Changing a nanobody against the putative acyl-CoA thioesterase YneP

The target is YneP, a putative acyl-CoA thioesterase from Bacillales: MLTTESKLRVRYSETDQMSIVHHSEYVKWFEVGRTDYIRELDQTYADIEKAGFYLPVINVNVSYKSPAKYDEFIIIKSSIAEYNGVRIKFFYQAVRESDGEVLAEGSSEHCWTTTAMRPVKLSKAWPELHHILLKNMEE

The starting nanobody, numbered sequentially along its chain, is: QVQLQESGGGLVQPGGSLRLSCAASGSISDDYAMGWYRQAPGKQREPVAISVDEDILLYAEPVKGRFTISRDNAQNKVYLQMNSLKPEDTAVYYCWLSDFDTDTESWGQGTQVTVSS

The predicted pose of the binder on its target:
Amino acid sequence: MLTTESKLRVRYSETDQMSIVHHSEYVKWFEVGRTDYIRELDQTYADIEKAGFYLPVINVNVSYKSPAKYDEFIIIKSSIAEYNGVRIKFFYQAVRESDGEVLAEGSSEHCWTTTAMRPVKLSKAWPELHHILLKNMEE
Amino acid sequence: QVQLQESGGGLVQPGGSLRLSCAASGSISDDYAMGWYRQAPGKQREPVAISVDEDILLYAEPVKGRFTISRDNAQNKVYLQMNSLKPEDTAVYYCWLSDFDTDTESWGQGTQVTVSS
């Protein structure tokens, strides 16, 4: 199972008066993690679109465990939790680099579509990527 | 062969509501998507709302927050609740089904939705 790590430094604009990260920022951090995960597969969102596909976000869930603060370094760990050829679910952990504390966990769900929003089954529409996704989901 | 039967279209005032229904019959696999496309006069057929499965619902941007798709897998039916209708929603609405196992696509005959004062 492929797990990628994305290192982020908490920015002042991401924090409140108490220097604590607003909970809404984790969704943006998970997006960074997902983008880096896809790059590890030698793809970008631009490459996917050029091939005729989109991967729209259907939902995102976040479970907050401990606060992050301004100027801390955060590691976003990203992996594929579920994939069936049509839908894909990512799993994320945000951990503080200094002590390894899990600050948040979450998931995002997506569906493979054409650029015209038509759902597709990748085993048929893009077999090479389908097999790459299956391989990187296996333990 | 899959047959799709739409119902629920009609004439409605701006701000009004309609509910479209579509039933699929025939030889359908367990792995399929259903949904709605529309075509206004002089325009290309465009997606409106698609149920990929019970949990994954896709909406075109112009209808987000106003339209709700729902699905009854036991009866192979799909519904489109259309609220806060605008003149721009005037079109023929087509039921659509994609059977992922057979790689086939089916279309209904269409039902007219007209939004005008």

All structures here, and all verdicts on whether a change helps or hurts binding, are computed rather than measured.

Step 1 is V52W, in the binder's CDR2 loop. Against the target, this form is predicted to perform worse than the starting design, which remains the current lead. The binder's Val52 rests against the target's Cys111 and Pro119, while the tryptophan version has no reliable bound structure. Its double ring is probably too large for the space.

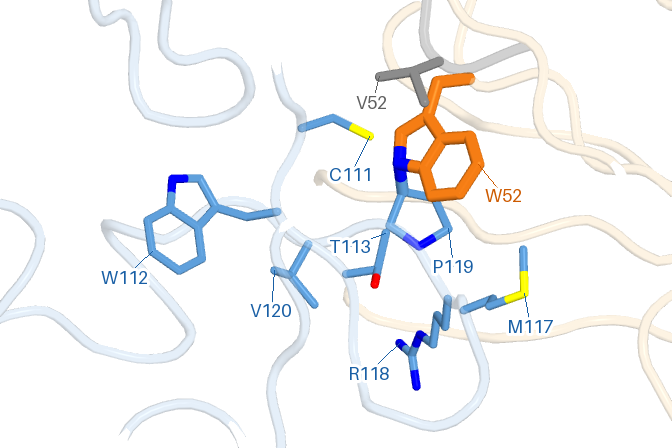
V52W near the target's Cys111 and Pro119, with the old side chain gray, the new one orange and target residues blue. Throughout, dashed lines are the polar contacts of just the one model drawn; the text follows the consensus of the predictions, so the two can differ.

Step 2 is L58M/E105D, in CDR2 and CDR3. The mutant is expected to bind about as well as the current lead and is not kept. Methionine retains leucine's contacts with the target's Cys111 and Met117 and also reaches its Ile58 and Thr113. Either acid at binder position 105 forms a salt bridge with the target's Arg118. The wider contact brings no evident net gain.

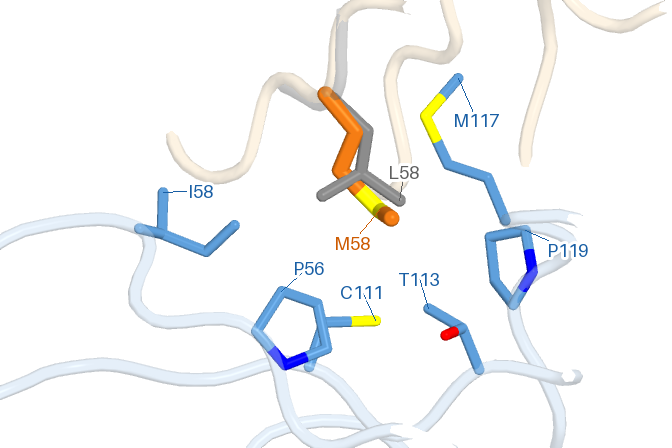
L58M among the target's Ile58, Cys111, Thr113 and Met117.

Step 3, L57V/D101W, weakens predicted affinity and is dropped. The binder's Leu57 only grazes the target's Ile58, but its Asp101 forms a salt bridge with the target's Lys121. The variant cannot be placed with confidence. Trading that charge pair for a bulky ring is a plausible cause, though the two changes are not tested separately.

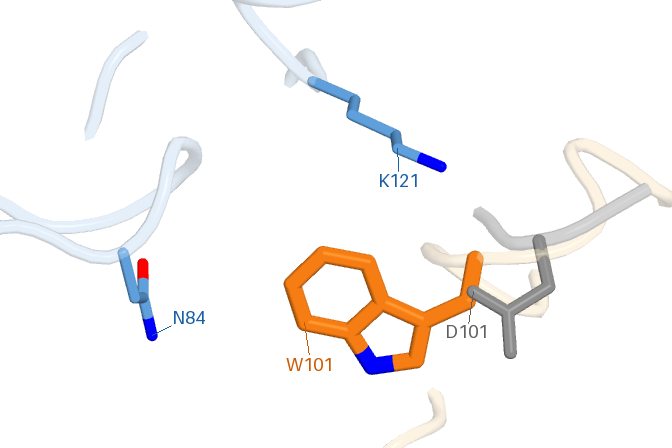
D101W beside the target's Asn84 and Lys121.

Step 4 is F100L, in CDR3. The variant is predicted to gain affinity and becomes the current lead. Phenylalanine lies against the target's Val86, Pro119 and Lys121, and leucine keeps only the valine and proline. A smaller aliphatic side chain may fit this nonpolar patch more comfortably, although the contacts alone do not explain the gain.

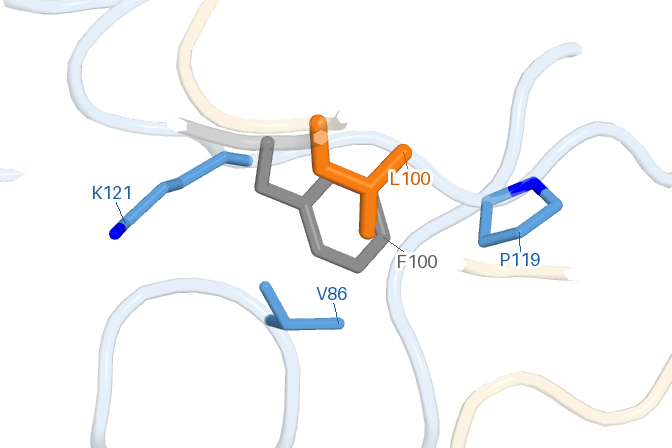
F100L with the target's Val86, Pro119 and Lys121.

Step 5 is L57F/E105D. This form performs better than the current lead in the prediction, and both changes carry forward. Neither residue at binder position 57 holds a steady contact, while Asp105 preserves the salt bridge to the target's Arg118. Elsewhere, the binder's Ser98 gains a hydrogen bond to that arginine, and its Thr102 gains a backbone hydrogen bond to the target's Lys124. CDR3 may be settling differently, but neither change can take sole credit.

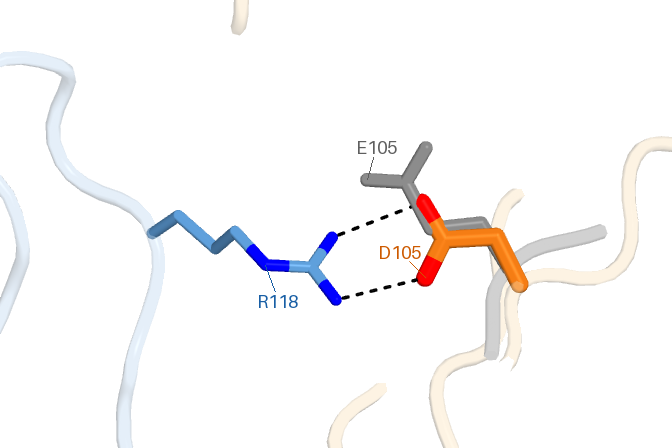
E105D beside the target's Arg118.

Step 6 is D55T/I56F/F57H/L58M, all in CDR2. The mutant is expected to bind less tightly than the current lead and is set aside. The binder's Phe56 adds contacts with the target's Glu109 and His110, its His57 brushes the target's Ile58, and its Met58 spreads more widely than leucine. However, Thr55 offers the target's Arg87 a hydrogen bond in place of a salt bridge, and the binder's Val52 loses the target's Pro119. Those losses, or crowding by the new ring, may outweigh the added contact.

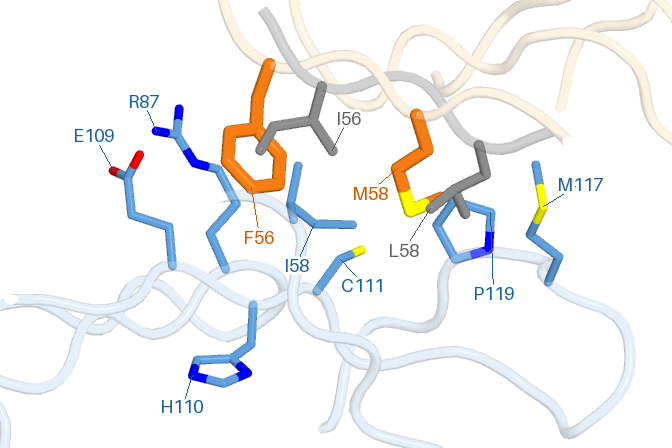
L58M and I56F with the target's Ile58, Arg87, Glu109, His110 and Met117.

Step 7, V52Q/L58F, greatly weakens predicted affinity. Gln52 touches more of the target than valine does, but it brings a polar amide to the target's nonpolar Val86, Cys111 and Pro119. Phe58 reaches the target's Pro56, Ile58 and Thr113 while giving up its Met117. The binder also loses Asp55's salt bridge and Leu100's contact with the target's Val86, suggesting that the larger residues push the interface out of place.

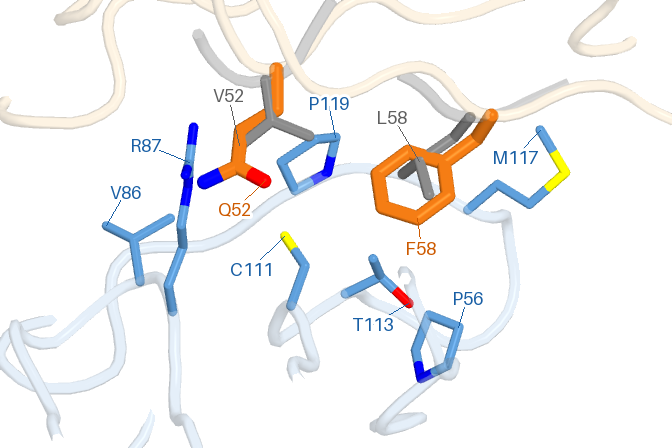
L58F and V52Q with the target's Pro56, Val86, Cys111 and Pro119.

Step 8 is D31E, in CDR1. The variant is predicted to keep about the same affinity and is not adopted. The binder's Asp31 pairs with the target's Lys121 in the starting design, but by now neither acid has a stable partner here. The backbone hydrogen bond from the binder's Thr102 disappears at no apparent cost.

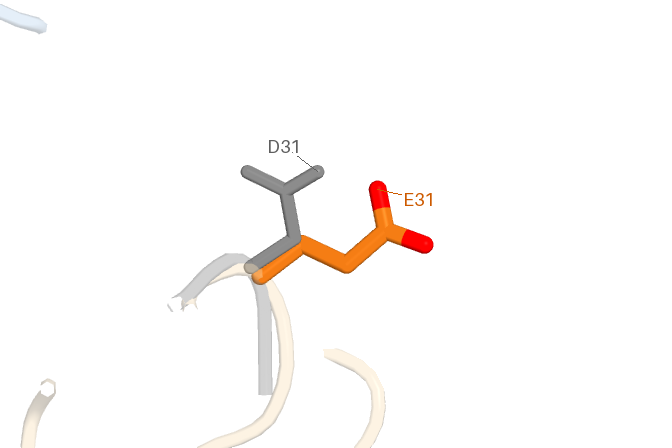
D31E, with no target residue close enough to be drawn.

Step 9 is T102Q, in CDR3. As modelled, this form performs on a par with the current lead, which stays. Threonine's backbone hydrogen bond to the target's Lys124 gives way to a glancing touch, another sign that this bond contributes little.

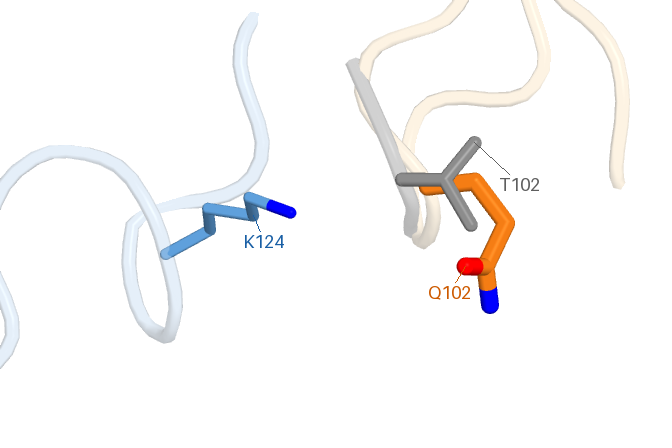
T102Q beside the target's Lys124.

Step 10 is V52M. The mutant is expected to bind far less tightly than the current lead. Methionine keeps valine's contact with the target's Pro119 and adds its Cys111, so the contacts do not explain the drop. Together with the tryptophan and glutamine variants, it suggests that this position has room only for something compact.

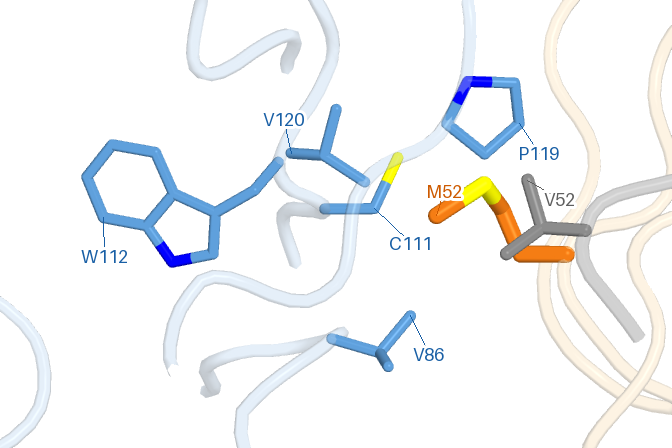
V52M among the target's Val86, Cys111 and Pro119.

Step 11, A33M in CDR1, sharply lowers predicted affinity. The binder's Ala33 sets its methyl group against the target's Pro119, and with methionine no dependable complex emerges. A long side chain probably keeps the two surfaces from closing.

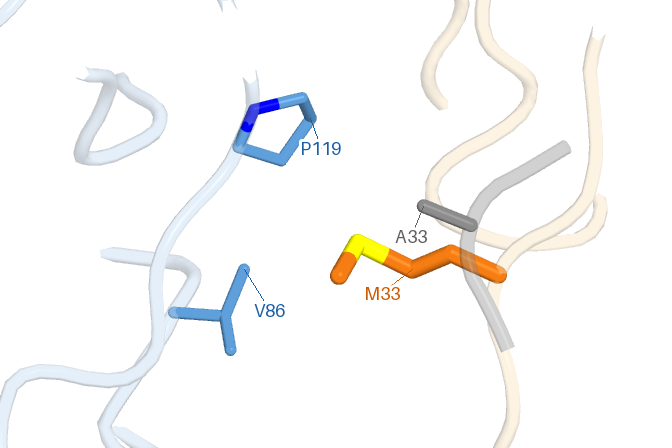
A33M near the target's Val86 and Pro119.

Step 12 is T102E/D103Y. The variant is predicted to roughly match the current lead and is not kept. The binder's Glu102 makes no lasting contact where threonine had its backbone hydrogen bond. Tyr103 replaces a salt bridge to the target's Arg118 with packing against the target's Arg118 and Lys124. A ring lying along these long side chains may offset the lost polar contacts.

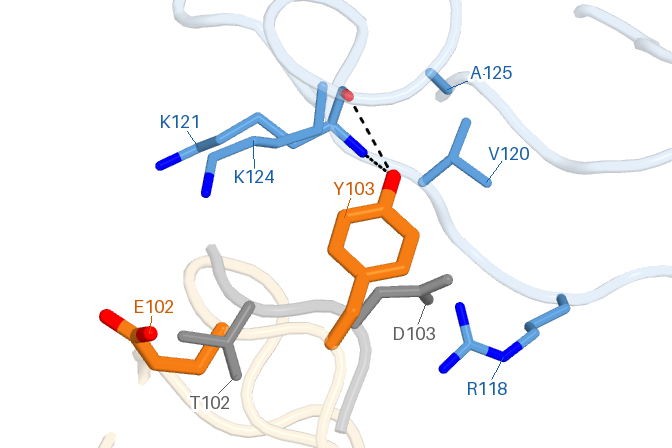
D103Y and T102E near the target's Arg118, Lys121 and Lys124.

Step 13 is I56P/L58Y. Against the target, this form is predicted to perform far worse than the current lead. The binder's Ile56 normally lies against the target's Ile58 and Arg87, and its Leu58 against the target's Cys111 and Met117. The variant has no trustworthy bound arrangement. Proline could distort CDR2, tyrosine could be too bulky, or both.

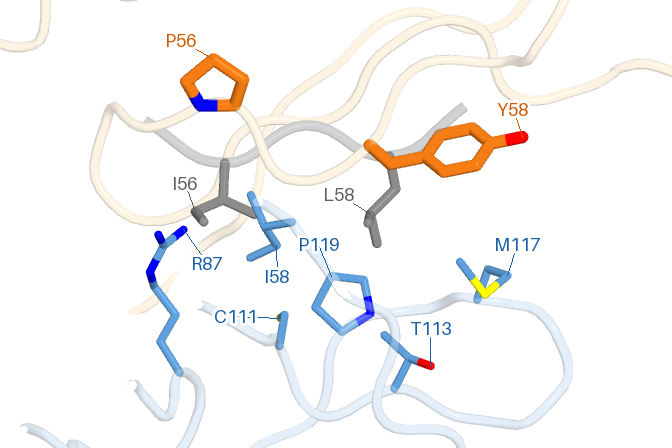
L58Y and I56P with the target's Ile58, Arg87, Cys111 and Met117.

Step 14 is D53N/S98N. The mutant is expected to bind less tightly than the current lead. Neutral Asn53 loses aspartate's salt bridge to the target's Arg87, and Asn98 only skims the target's Arg118, where serine made a hydrogen bond. The binder's Asp55 salt bridge also goes, along with some packing by its Trp96 and Leu100. The missing charge is a likely contributor, though it is not isolated.

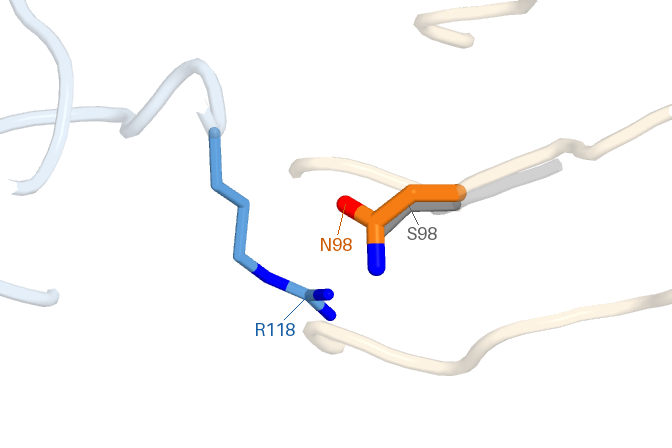
S98N beside the target's Arg118.

Step 15, Y59N/S98A, leaves predicted affinity about as it is, so the current lead stands. Either residue at binder position 59 just brushes the target's Met117, which the binder's Ala60 now packs against. Ala98 cannot make serine's hydrogen bond to the target's Arg118, so that bond seems dispensable or easily compensated.

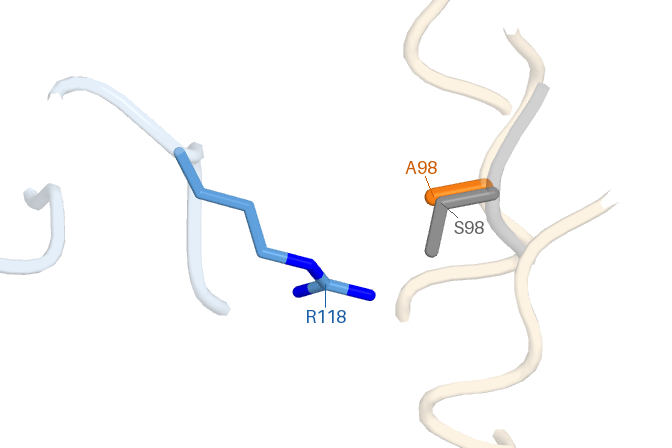
S98A beside the target's Arg118.

Step 16 is L58W. The variant is predicted to lose a great deal of affinity. Leucine fits against the target's Cys111 and Met117, whereas tryptophan yields no convincing complex. Every variant with an aromatic residue here has fared far worse, and this single change is the clearest hint that the site cannot take a broad, rigid ring.

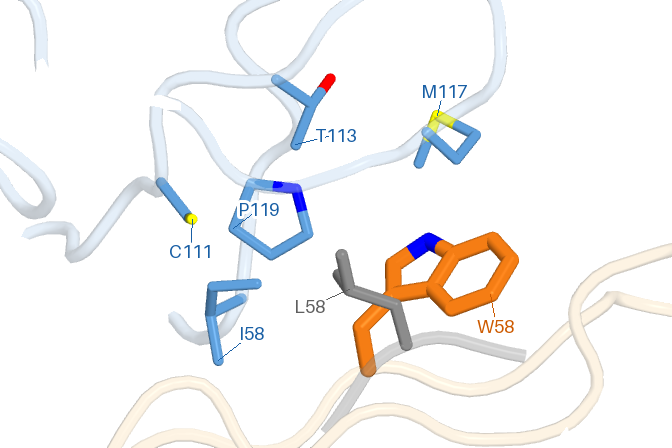
L58W among the target's Ile58, Cys111, Thr113 and Met117.

Step 17 is D31E/I56L/L58M/S98L. This form is predicted to perform better than the current lead and replaces it. The binder's Glu31 has no steady partner, and its Leu56 keeps isoleucine's contacts. Met58 extends to the target's Ile58, Thr113 and Pro119, while Leu98 exchanges serine's hydrogen bond for packing against the target's Arg118 and Pro119. The binder's Asp103 gains a backbone hydrogen bond to that arginine, although its Asp55 salt bridge and some packing by Val52 and Trp96 are lost. Fuller nonpolar coverage of the target's Pro119 may explain the gain, but no single change can be credited.

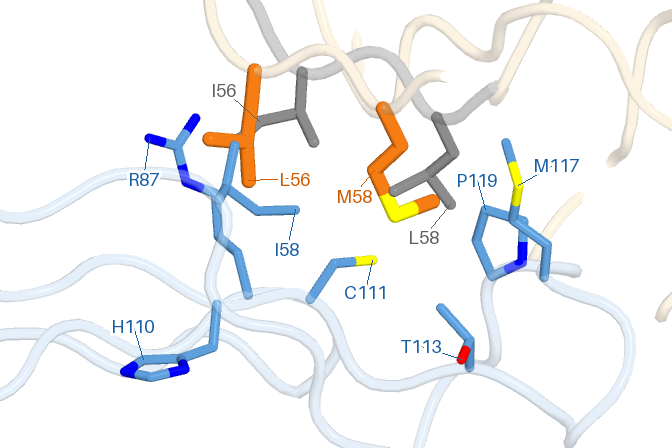
L58M and I56L with the target's Ile58, Arg87, Cys111, Met117 and Pro119.

The best design overall comes from step 17 and carries D31E/I56L/L57F/L58M/S98L/F100L/E105D. It is predicted to bind far better than the start, with a confidently modelled interface.

Its sequence is: QVQLQESGGGLVQPGGSLRLSCAASGSISDEYAMGWYRQAPGKQREPVAISVDEDLFMYAEPVKGRFTISRDNAQNKVYLQMNSLKPEDTAVYYCWLLDLDTDTDSWGQGTQVTVSS

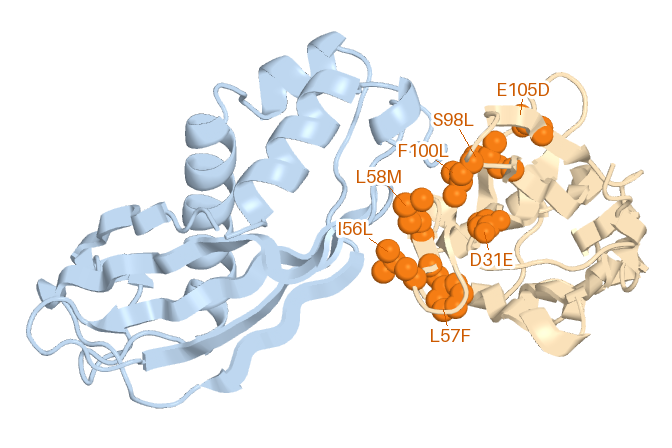
The whole final complex, with the target pale blue, the binder pale orange and side chains that differ from the start as orange spheres.

The predictions favor a binder that covers YneP's nonpolar patch of Ile58, Val86, Cys111, Met117 and Pro119 with nonpolar side chains of modest size. On the binder, that means compact Ala33 and Val52, leucine or isoleucine at 56, methionine or leucine at 58, and leucine at 100. Its Leu98 joins them in the best design, and its Pro47 and Ile50, never varied, rest on the target's Met117.

Around this patch, the favored designs meet positive charges with acids. The binder's Asp53 pairs with the target's Arg87, Asp101 with the target's Lys121, and Asp103 and Asp105 with the target's Arg118. Binder positions 31, 59, 102 and 103 appear tolerant, and the Asp55 salt bridge seems expendable. The predictions argue against enlarging binder positions 33 or 52 and against aromatic rings at 58. Less certainly, since these came with other changes, they also disfavor proline or phenylalanine at 56 and removing the acids at 53 or 101.